# Side-chain swaps in a minibinder against a cold-shock domain protein

The starting design is an 83-residue helical minibinder that lays helices 2 and 3 across the strands and neighboring loops of its target, a cold-shock domain (CSD)-containing protein.

Target sequence: MKTGTVKFFNESKGYGFITDDLSKEDFFVHVTGLSGGQIQQNDKVEFDTQEGKKGVNAVNVKKV

Starting design: MSFKEQLEEIARQLEEILKQDFSRNDRAILEFAIEDVKDLADNPGDKIMRRFLIKDGRYVLDRFKGNPDVAAVIKKLIDVLSQ

A model of the two together, with the target as the first chain:
């Protein structure tokens, strides 16, 4: 489990990016990877990572 | 030059910039931005897409402000979208 900050979330397209607190790497998140409610820019989140088509994705994303 | 044509030019400029070395995640960020620009170019009256693309552009500008090629094109994008 990782923690991070939502840097950007495009509700129209259902995707965004999360910056991991430890690594400072940005991870792609799709709306289907949310396990709680909606997220928006600057939300603090917990998440896991999973290998995806365009790199490592954030999954099981929930606001904390 | 029309709004659509300006967006298409911006997409081509970003595609040329993708020839530079980027991490896999940074490349994905730029690729999503390009797709969004092209989608709006194909739907130039879509105010919802336009509004979110301004947000996308600001995120990309902040993330890539150390890359002057990306920054210049994204600033142009934001200017075009803000008219």
């Amino acid at each position: 489990m990782k923690t991070g900050t939502v840097k950007f979330f495009n509700e129209s397209k259902g995707y965004g990016f999360i910056t991991d607190d430890l690594s400072k790497e940005d991870f792609f998140v799709h709306v289907t990877g949310l396990s709680g409610g909606q997220i928006q820019q600057n939300d603090k989140v917990e998440f896991d990572t999973q290998e995806g088509k365009k790199g490592v994705n954030a999954v099981n994303v929930k606001k904390v | 030059m029309s709004f659509k044509e300006q967006l298409e030019e911006i997409a081509r400029q970003l595609e040329e910039i993708l020839k530079q070395d980027f991490s896999r995640n940074d490349r994905a960020i730029l690729e999503f931005a390009i797709e969004d620009v092209k989608d709006l170019a194909d739907n130039p009256g879509d105010k919802i897409m336009r509004r979110f693309l301004i947000k996308d552009g600001r995120y990309v500008l902040d993330r890539f402000k150390g890359n002057p090629d990306v920054a210049a094109v994204i600033k142009k994008l934001i200017d075009v979208l803000s008219q």

Binder Ile29, Phe32, Asp36, Asp56 and Tyr59 cover an aromatic patch formed by target Phe8, Tyr15, Phe17 and Phe28. Around it, salt bridges reach target Lys13, Asp26, Glu51 and Lys54.

The structures and binding effects described here may be plausible, but they are computed, not measured. Each mutant is made from and compared with the template, meaning the best design so far.

## 1. R63E

Problem: Binder Arg63, on helix 3, forms a salt bridge with target Asp26. What does reversing its charge do?

Solution: The swap is expected to hurt badly. No reliable bound arrangement emerges, probably because glutamate replaces attraction to target Asp26 with repulsion.

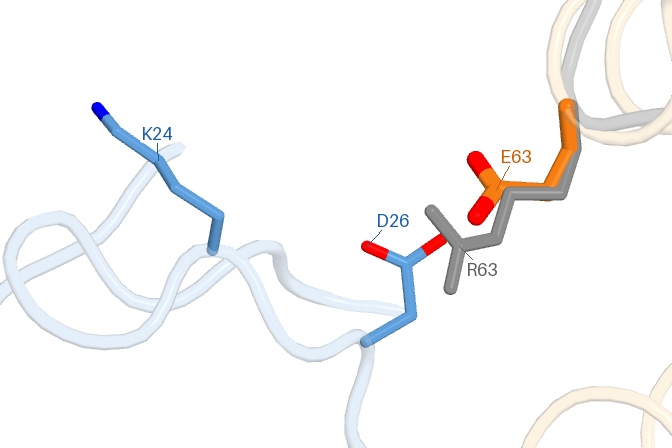
R63E is overlaid on the earlier design's pose, with the old side chain gray, the new one orange, and target Lys24 and Asp26 blue. Only one of the repeated predictions is pictured each time, with dashes for its possible hydrogen bonds; the discussion ignores those that don't recur across predictions.

## 2. A28R

Problem: Binder Ala28, on helix 2, only grazes target Phe17 and Lys54. How does a long arginine fare here?

Solution: It is a predicted gain and becomes the template. Arg28 lies against target Phe28 and Lys54 and hydrogen-bonds to target Asn57. The added reach apparently outweighs losing the salt bridge from binder Glu31 to target Lys54.

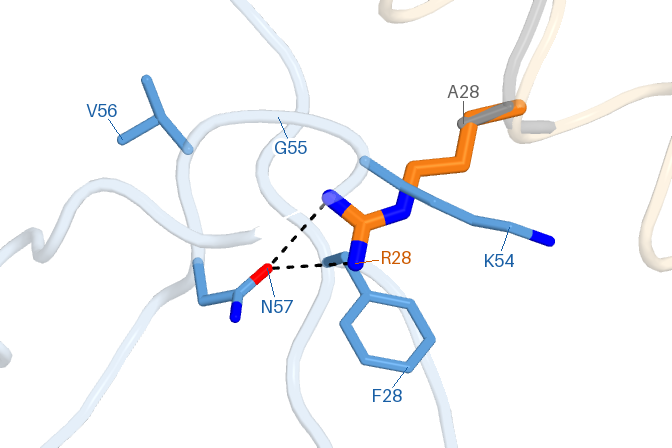
A28R is shown with target Phe28, Lys54 and Asn57.

## 3. D36V

Problem: Binder Asp36, on helix 2, rests against target Lys13 and Tyr15, making a salt bridge with the first and a hydrogen bond with the second. What happens with valine?

Solution: The mutant comes out far behind in the prediction and cannot be placed confidently on the target. Valine can make neither polar interaction, which likely explains the loss.

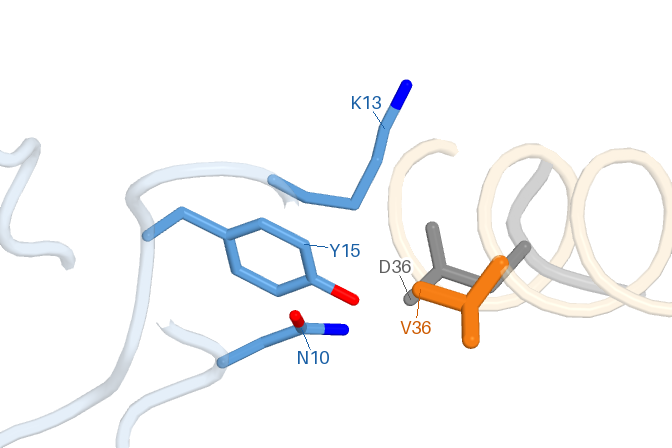
D36V is shown with target Asn10, Lys13 and Tyr15.

## 4. I48M

Problem: Binder Ile48, on helix 3, just brushes target Ser12. Does a flexible methionine change anything?

Solution: Predicted binding is about the same, so the template stays. Met48 finds no lasting partner, and binder Arg24 leaves target Gly55, suggesting that both contacts are marginal.

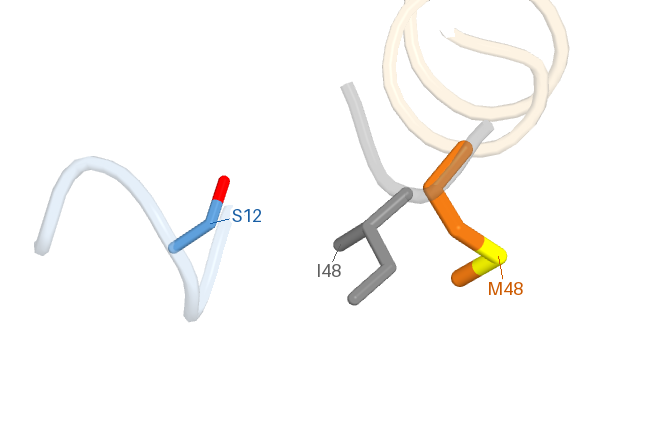
I48M appears beside target Ser12.

## 5. F52E

Problem: Binder Phe52, on helix 3, lies against target Asn10, Glu11 and Ser12. What follows from trading its ring for a carboxylate?

Solution: The swap is computed to be favorable and is carried forward. Glu52 keeps contact with target Asn10 and hydrogen-bonds to target Ser12. This polar edge plausibly suits a long polar side chain better than an aromatic ring.

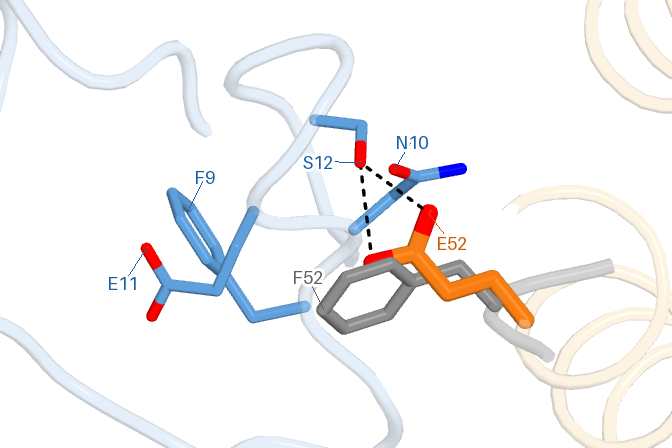
F52E is shown with target Asn10, Glu11 and Ser12.

## 6. R28I+Y59M

Problem: Binder Arg28 contacts target Phe28, Lys54 and Asn57. Binder Tyr59, on helix 3, covers target Lys7, Phe8 and Phe17 and hydrogen-bonds to target Asp26. How do two aliphatic replacements fare?

Solution: They bring a large predicted loss, with no dependable placement on the target. Removing two hydrogen bonds and an aromatic ring may be responsible, but the swaps' effects cannot be separated.

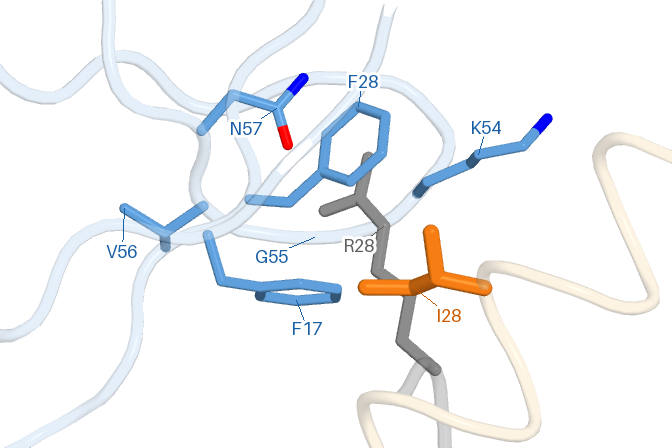
R28I is shown with target Phe17, Phe28, Lys54 and Asn57.

## 7. N43D

Problem: Binder Asn43 sits in a loop with no persistent target contact. Does a negative charge matter here?

Solution: The prediction is essentially unchanged, and the template keeps Asn43. Aspartate also finds no partner, presumably being too far from the target.

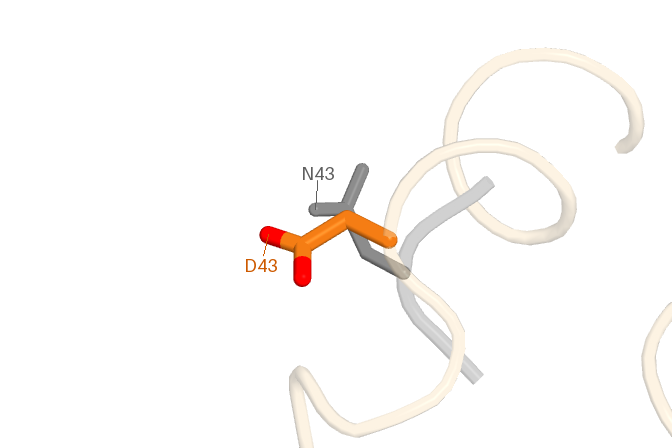
N43D is shown with no target residue near enough to draw.

## 8. R28S

Problem: Binder Arg28 reaches target Phe28, Lys54 and Asn57. What does a small polar serine do instead?

Solution: The swap is predicted to diminish binding. Ser28 only skims target Lys54, and binder Asn25 loses a hydrogen bond to target Glu25. Like alanine, serine seems too short for this site.

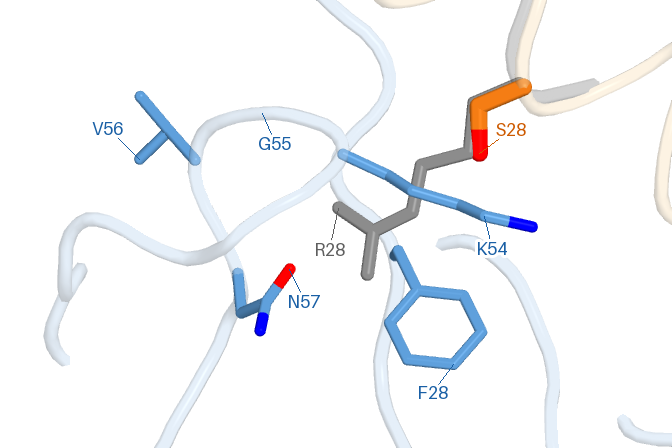
R28S appears near target Phe28, Lys54 and Asn57.

## 9. D56L

Problem: Binder Asp56, on helix 3, touches target Phe8 and, in this template, hydrogen-bonds to target Asn10. How does nonpolar leucine compare?

Solution: It comes out far ahead in the prediction and joins the template. Leu56 stays against target Phe8, which binder Lys55 now also contacts. Binder Arg63 gains a hydrogen bond to the backbone of target Lys24, while binder Asn25 loses one to that of target Asp26. Leucine probably covers the aromatic ring without the cost of stripping water from a charge.

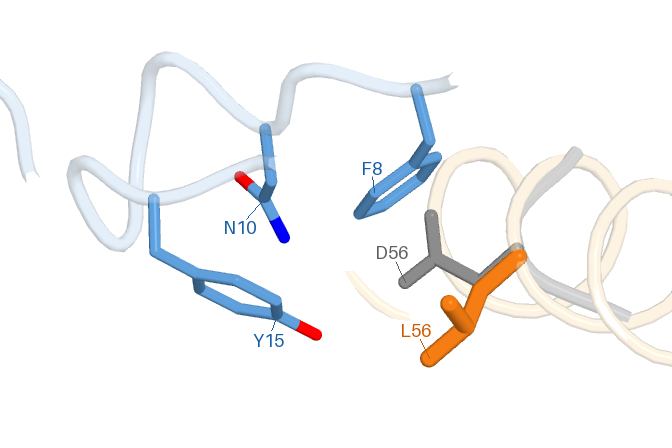
D56L is shown with target Phe8, Asn10 and Tyr15.

## 10. E52D

Problem: Binder Glu52 now simply rests against target Asn10. What happens when it is one carbon shorter?

Solution: The swap is computed to be strongly unfavorable. Asp52 still touches target Asn10, so the local contact does not explain the result. Elsewhere, binder Phe32 leaves target Phe17, binder Arg63 loses its bond to target Lys24, and binder Asn25 switches partners, perhaps reflecting a shifted fit.

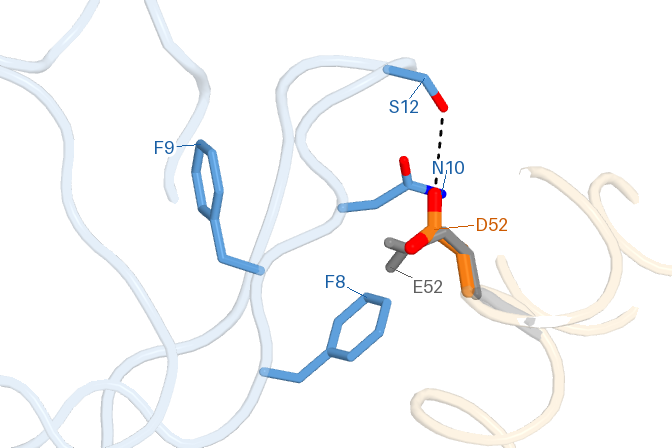
E52D is shown with target Phe8, Asn10 and Ser12.

## 11. N25R+L56I

Problem: Binder Asn25, on helix 2, hydrogen-bonds to target Glu25, and binder Leu56 covers target Phe8. What do an added charge and a relocated branch do?

Solution: The pair is expected to hurt greatly. Arg25 makes a salt bridge with target Glu25 and bonds to the backbone of target Asp26, while Ile56 touches target Phe8 and Asn10. However, binder Lys55 leaves target Phe8, and binder Arg63 loses its bond to target Lys24 and its packing against target Asp26. Helix 3 may sit less well, through either swap or both.

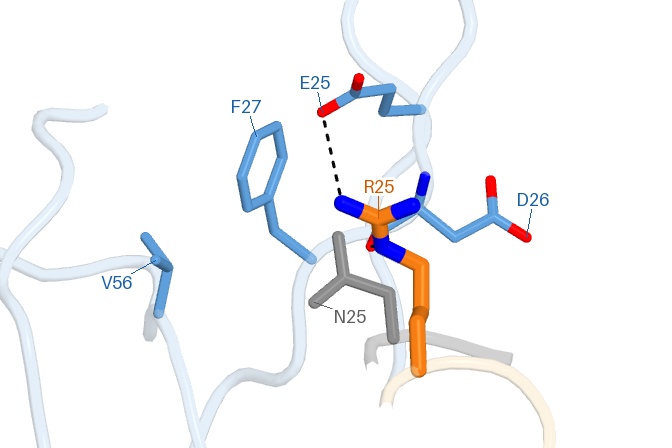
N25R is shown with target Glu25, Asp26 and Phe27.

## 12. R28L+D36L

Problem: Binder Arg28 hydrogen-bonds to target Asn57, and binder Asp36 makes polar links to target Lys13 and Tyr15. How do two leucines compare?

Solution: The predicted loss is large. Leu28 still meets target Phe28 and Lys54, and Leu36 touches target Phe8 and Lys13, but those polar links vanish. Binder Phe32 moves from target Phe17 and Phe28 toward target Phe8 and Asn10. The earlier D36V result makes losing Asp36 a likely contributor, though neither swap is isolated here.

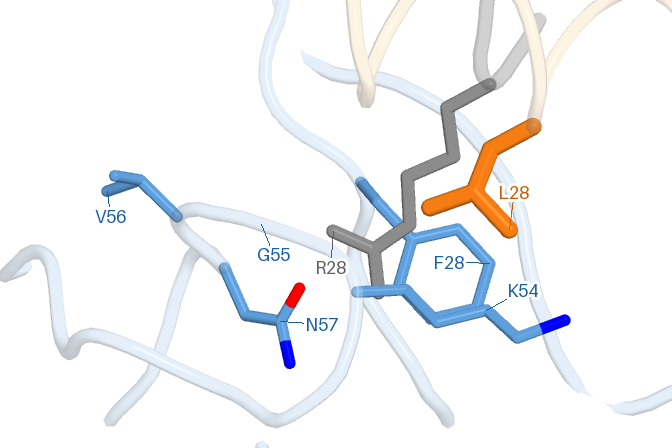
R28L is shown with target Phe28, Lys54 and Asn57.

## 13. R28Q

Problem: Binder Arg28 stretches along target Phe28 and Lys54 to target Asn57. What changes with neutral glutamine?

Solution: The prediction is about level, and arginine stays. Gln28 keeps the packing without the bond to target Asn57, while binder Asn25 gains bonds to the backbones of target Asp26 and Val56. Reach may matter more here than charge.

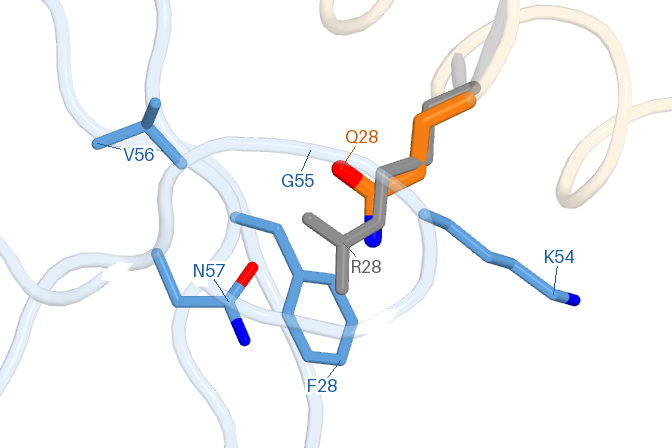
R28Q appears near target Phe28, Lys54 and Asn57.

## 14. L56M+Y59G

Problem: Binder Leu56 covers target Phe8, and binder Tyr59 spans target Lys7, Phe8, Phe17 and Asp26. How do methionine and glycine fare in their places?

Solution: They are predicted to diminish binding sharply. Met56 contacts target Phe8 and Tyr15, but Gly59 scarcely reaches target Lys7. Binder Arg63 moves its salt bridge from target Asp26 to target Glu25, which the binder's own Asp26, a like charge, also approaches. Losing the ring for helix-weakening glycine is a plausible cause, although methionine may contribute.

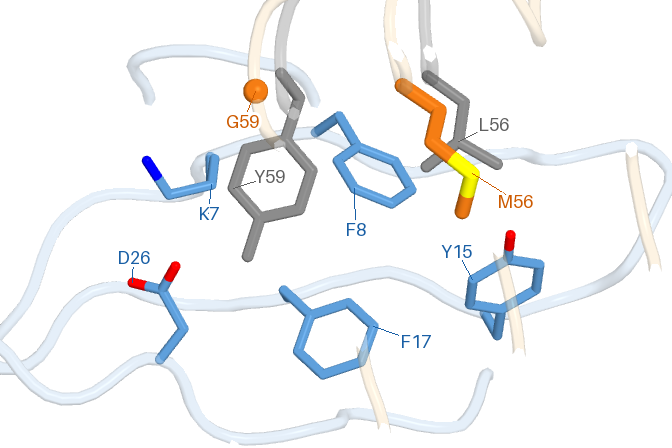
L56M+Y59G is shown with target Lys7, Phe8, Tyr15, Phe17 and Asp26.

## 15. F32T+R63K

Problem: Binder Phe32, on helix 2, contacts target Tyr15, Phe17 and Phe28. Binder Arg63 pairs with target Asp26 and bonds to the backbone of target Lys24. What do two smaller side chains do?

Solution: The pair is predicted to boost binding, and both swaps enter the template. Thr32 retains target Tyr15 and Phe17, while Lys63 touches target Asp26 without either polar link. Binder Glu35 gains a salt bridge with target Lys54, which may compensate. The contacts do not fully explain the gain, and neither swap can be credited alone.

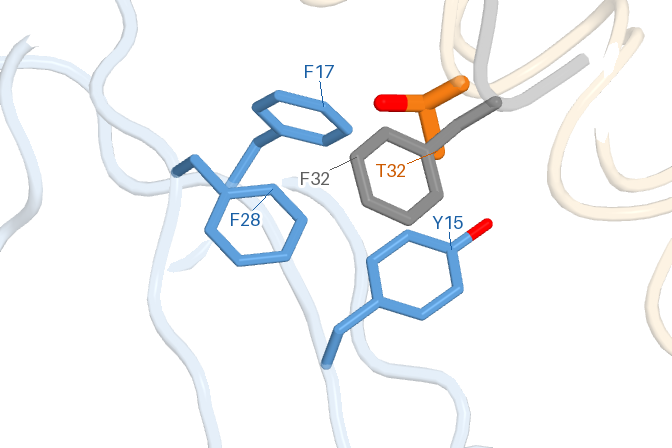
F32T is shown with target Tyr15, Phe17 and Phe28.

## 16. D39E

Problem: Binder Asp39, on helix 2, forms a salt bridge with target Lys13. Does lengthening it matter?

Solution: The swap is computed to be roughly neutral and is not kept. Glu39 makes the same bridge, probably because the flexible lysine accommodates either length.

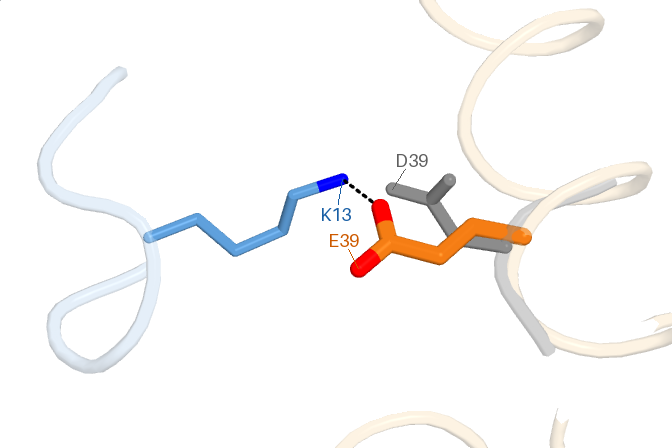
D39E appears beside target Lys13.

## 17. K76F

Problem: Binder Lys76, on helix 4, has no regular target contact. What does an aromatic ring do there?

Solution: Predicted binding hardly moves, and the template stands. Phe76 likewise finds no partner, as expected away from the interface.

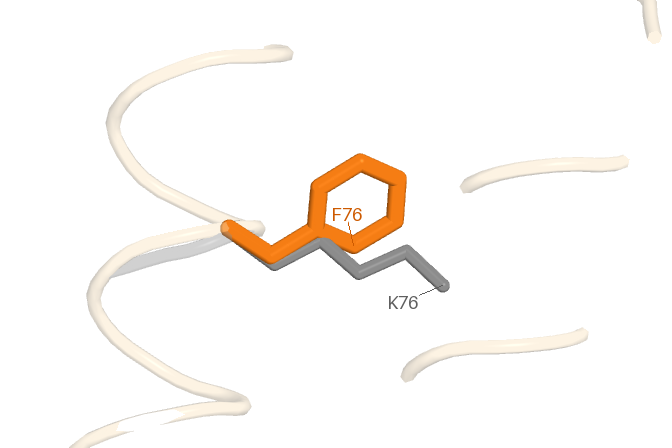
K76F is shown with no target residue close enough to include.

## 18. Y59R

Problem: Binder Tyr59 lies against target Lys7, Phe8 and Phe17 and hydrogen-bonds to target Asp26. How does arginine compare?

Solution: It comes out behind in the prediction. Arg59 still touches target Lys7, forms a salt bridge with target Asp26 and hydrogen-bonds to target Thr19. These links apparently cannot replace the lost packing against both phenylalanines.

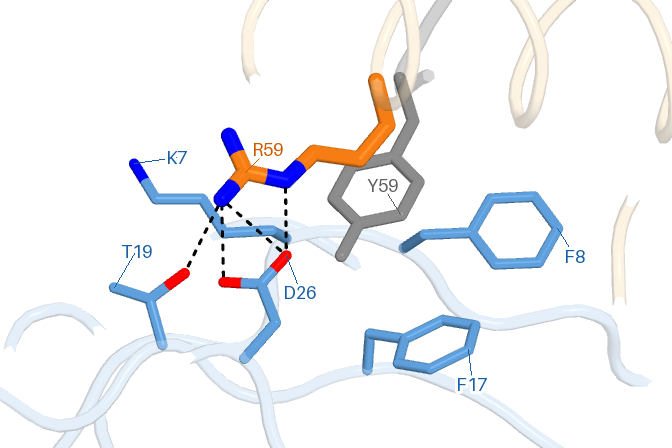
Y59R is shown with target Lys7, Phe8, Phe17, Thr19 and Asp26.

## 19. N25A+E52V

Problem: Binder Asn25 hydrogen-bonds to target Glu25 and touches target Phe27, while binder Glu52 meets target Asn10. What happens when both become nonpolar?

Solution: The result is a predicted loss. Ala25 merely rests against target Glu25, and Val52 contacts target Phe8 and Asn10. The missing hydrogen bond or valine's poor fit in a helix could be responsible.

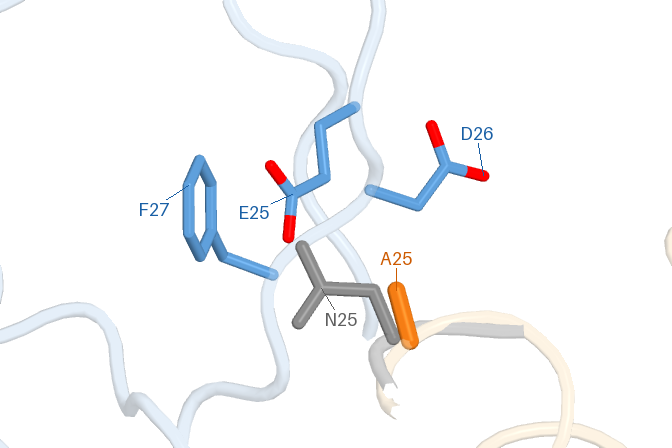
N25A is shown with target Glu25, Asp26 and Phe27.

## What this target wants from a binder

The best design is mutant 15, which carries A28R+F32T+F52E+D56L+R63K. It comes out far ahead of the start in the prediction, with a confidently modelled interface.

Final design: MSFKEQLEEIARQLEEILKQDFSRNDRRILETAIEDVKDLADNPGDKIMRRELIKLGRYVLDKFKGNPDVAAVIKKLIDVLSQ

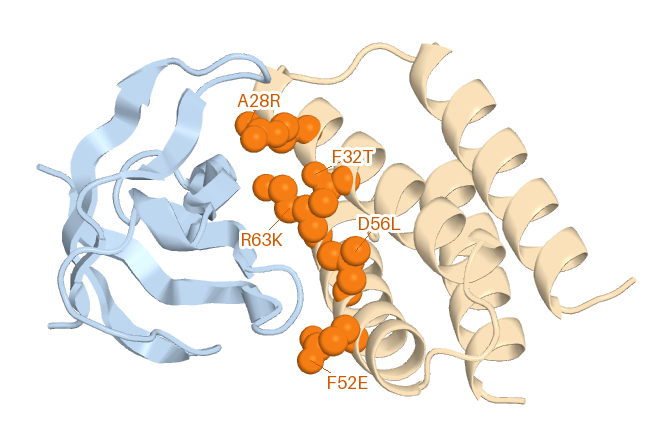
The final complex shows the target in pale blue and the binder in pale orange, with side chains that differ from the start as orange spheres.

The predictions favor covering the target's aromatic patch with binder Leu56 on target Phe8, binder Tyr59 across target Phe8 and Phe17, and binder Ile29 on target Phe17. Binder position 32 need not be aromatic, at least when threonine comes with binder Lys63.

Around the patch, they favor matched polar groups. Binder Asp36 engages target Lys13 and Tyr15, supported by either acid at binder position 39. Binder position 28 suits a long arginine or glutamine reaching target Phe28 and Lys54, and glutamate fares best of the residues tried at binder position 52.

In the binder, the predictions argue against an acid at 56 or 63, a nonpolar residue at 36, a short side chain at 28 or 52, and removing the ring at 59. The swaps tried at outlying positions 43, 48 and 76 make little predicted difference.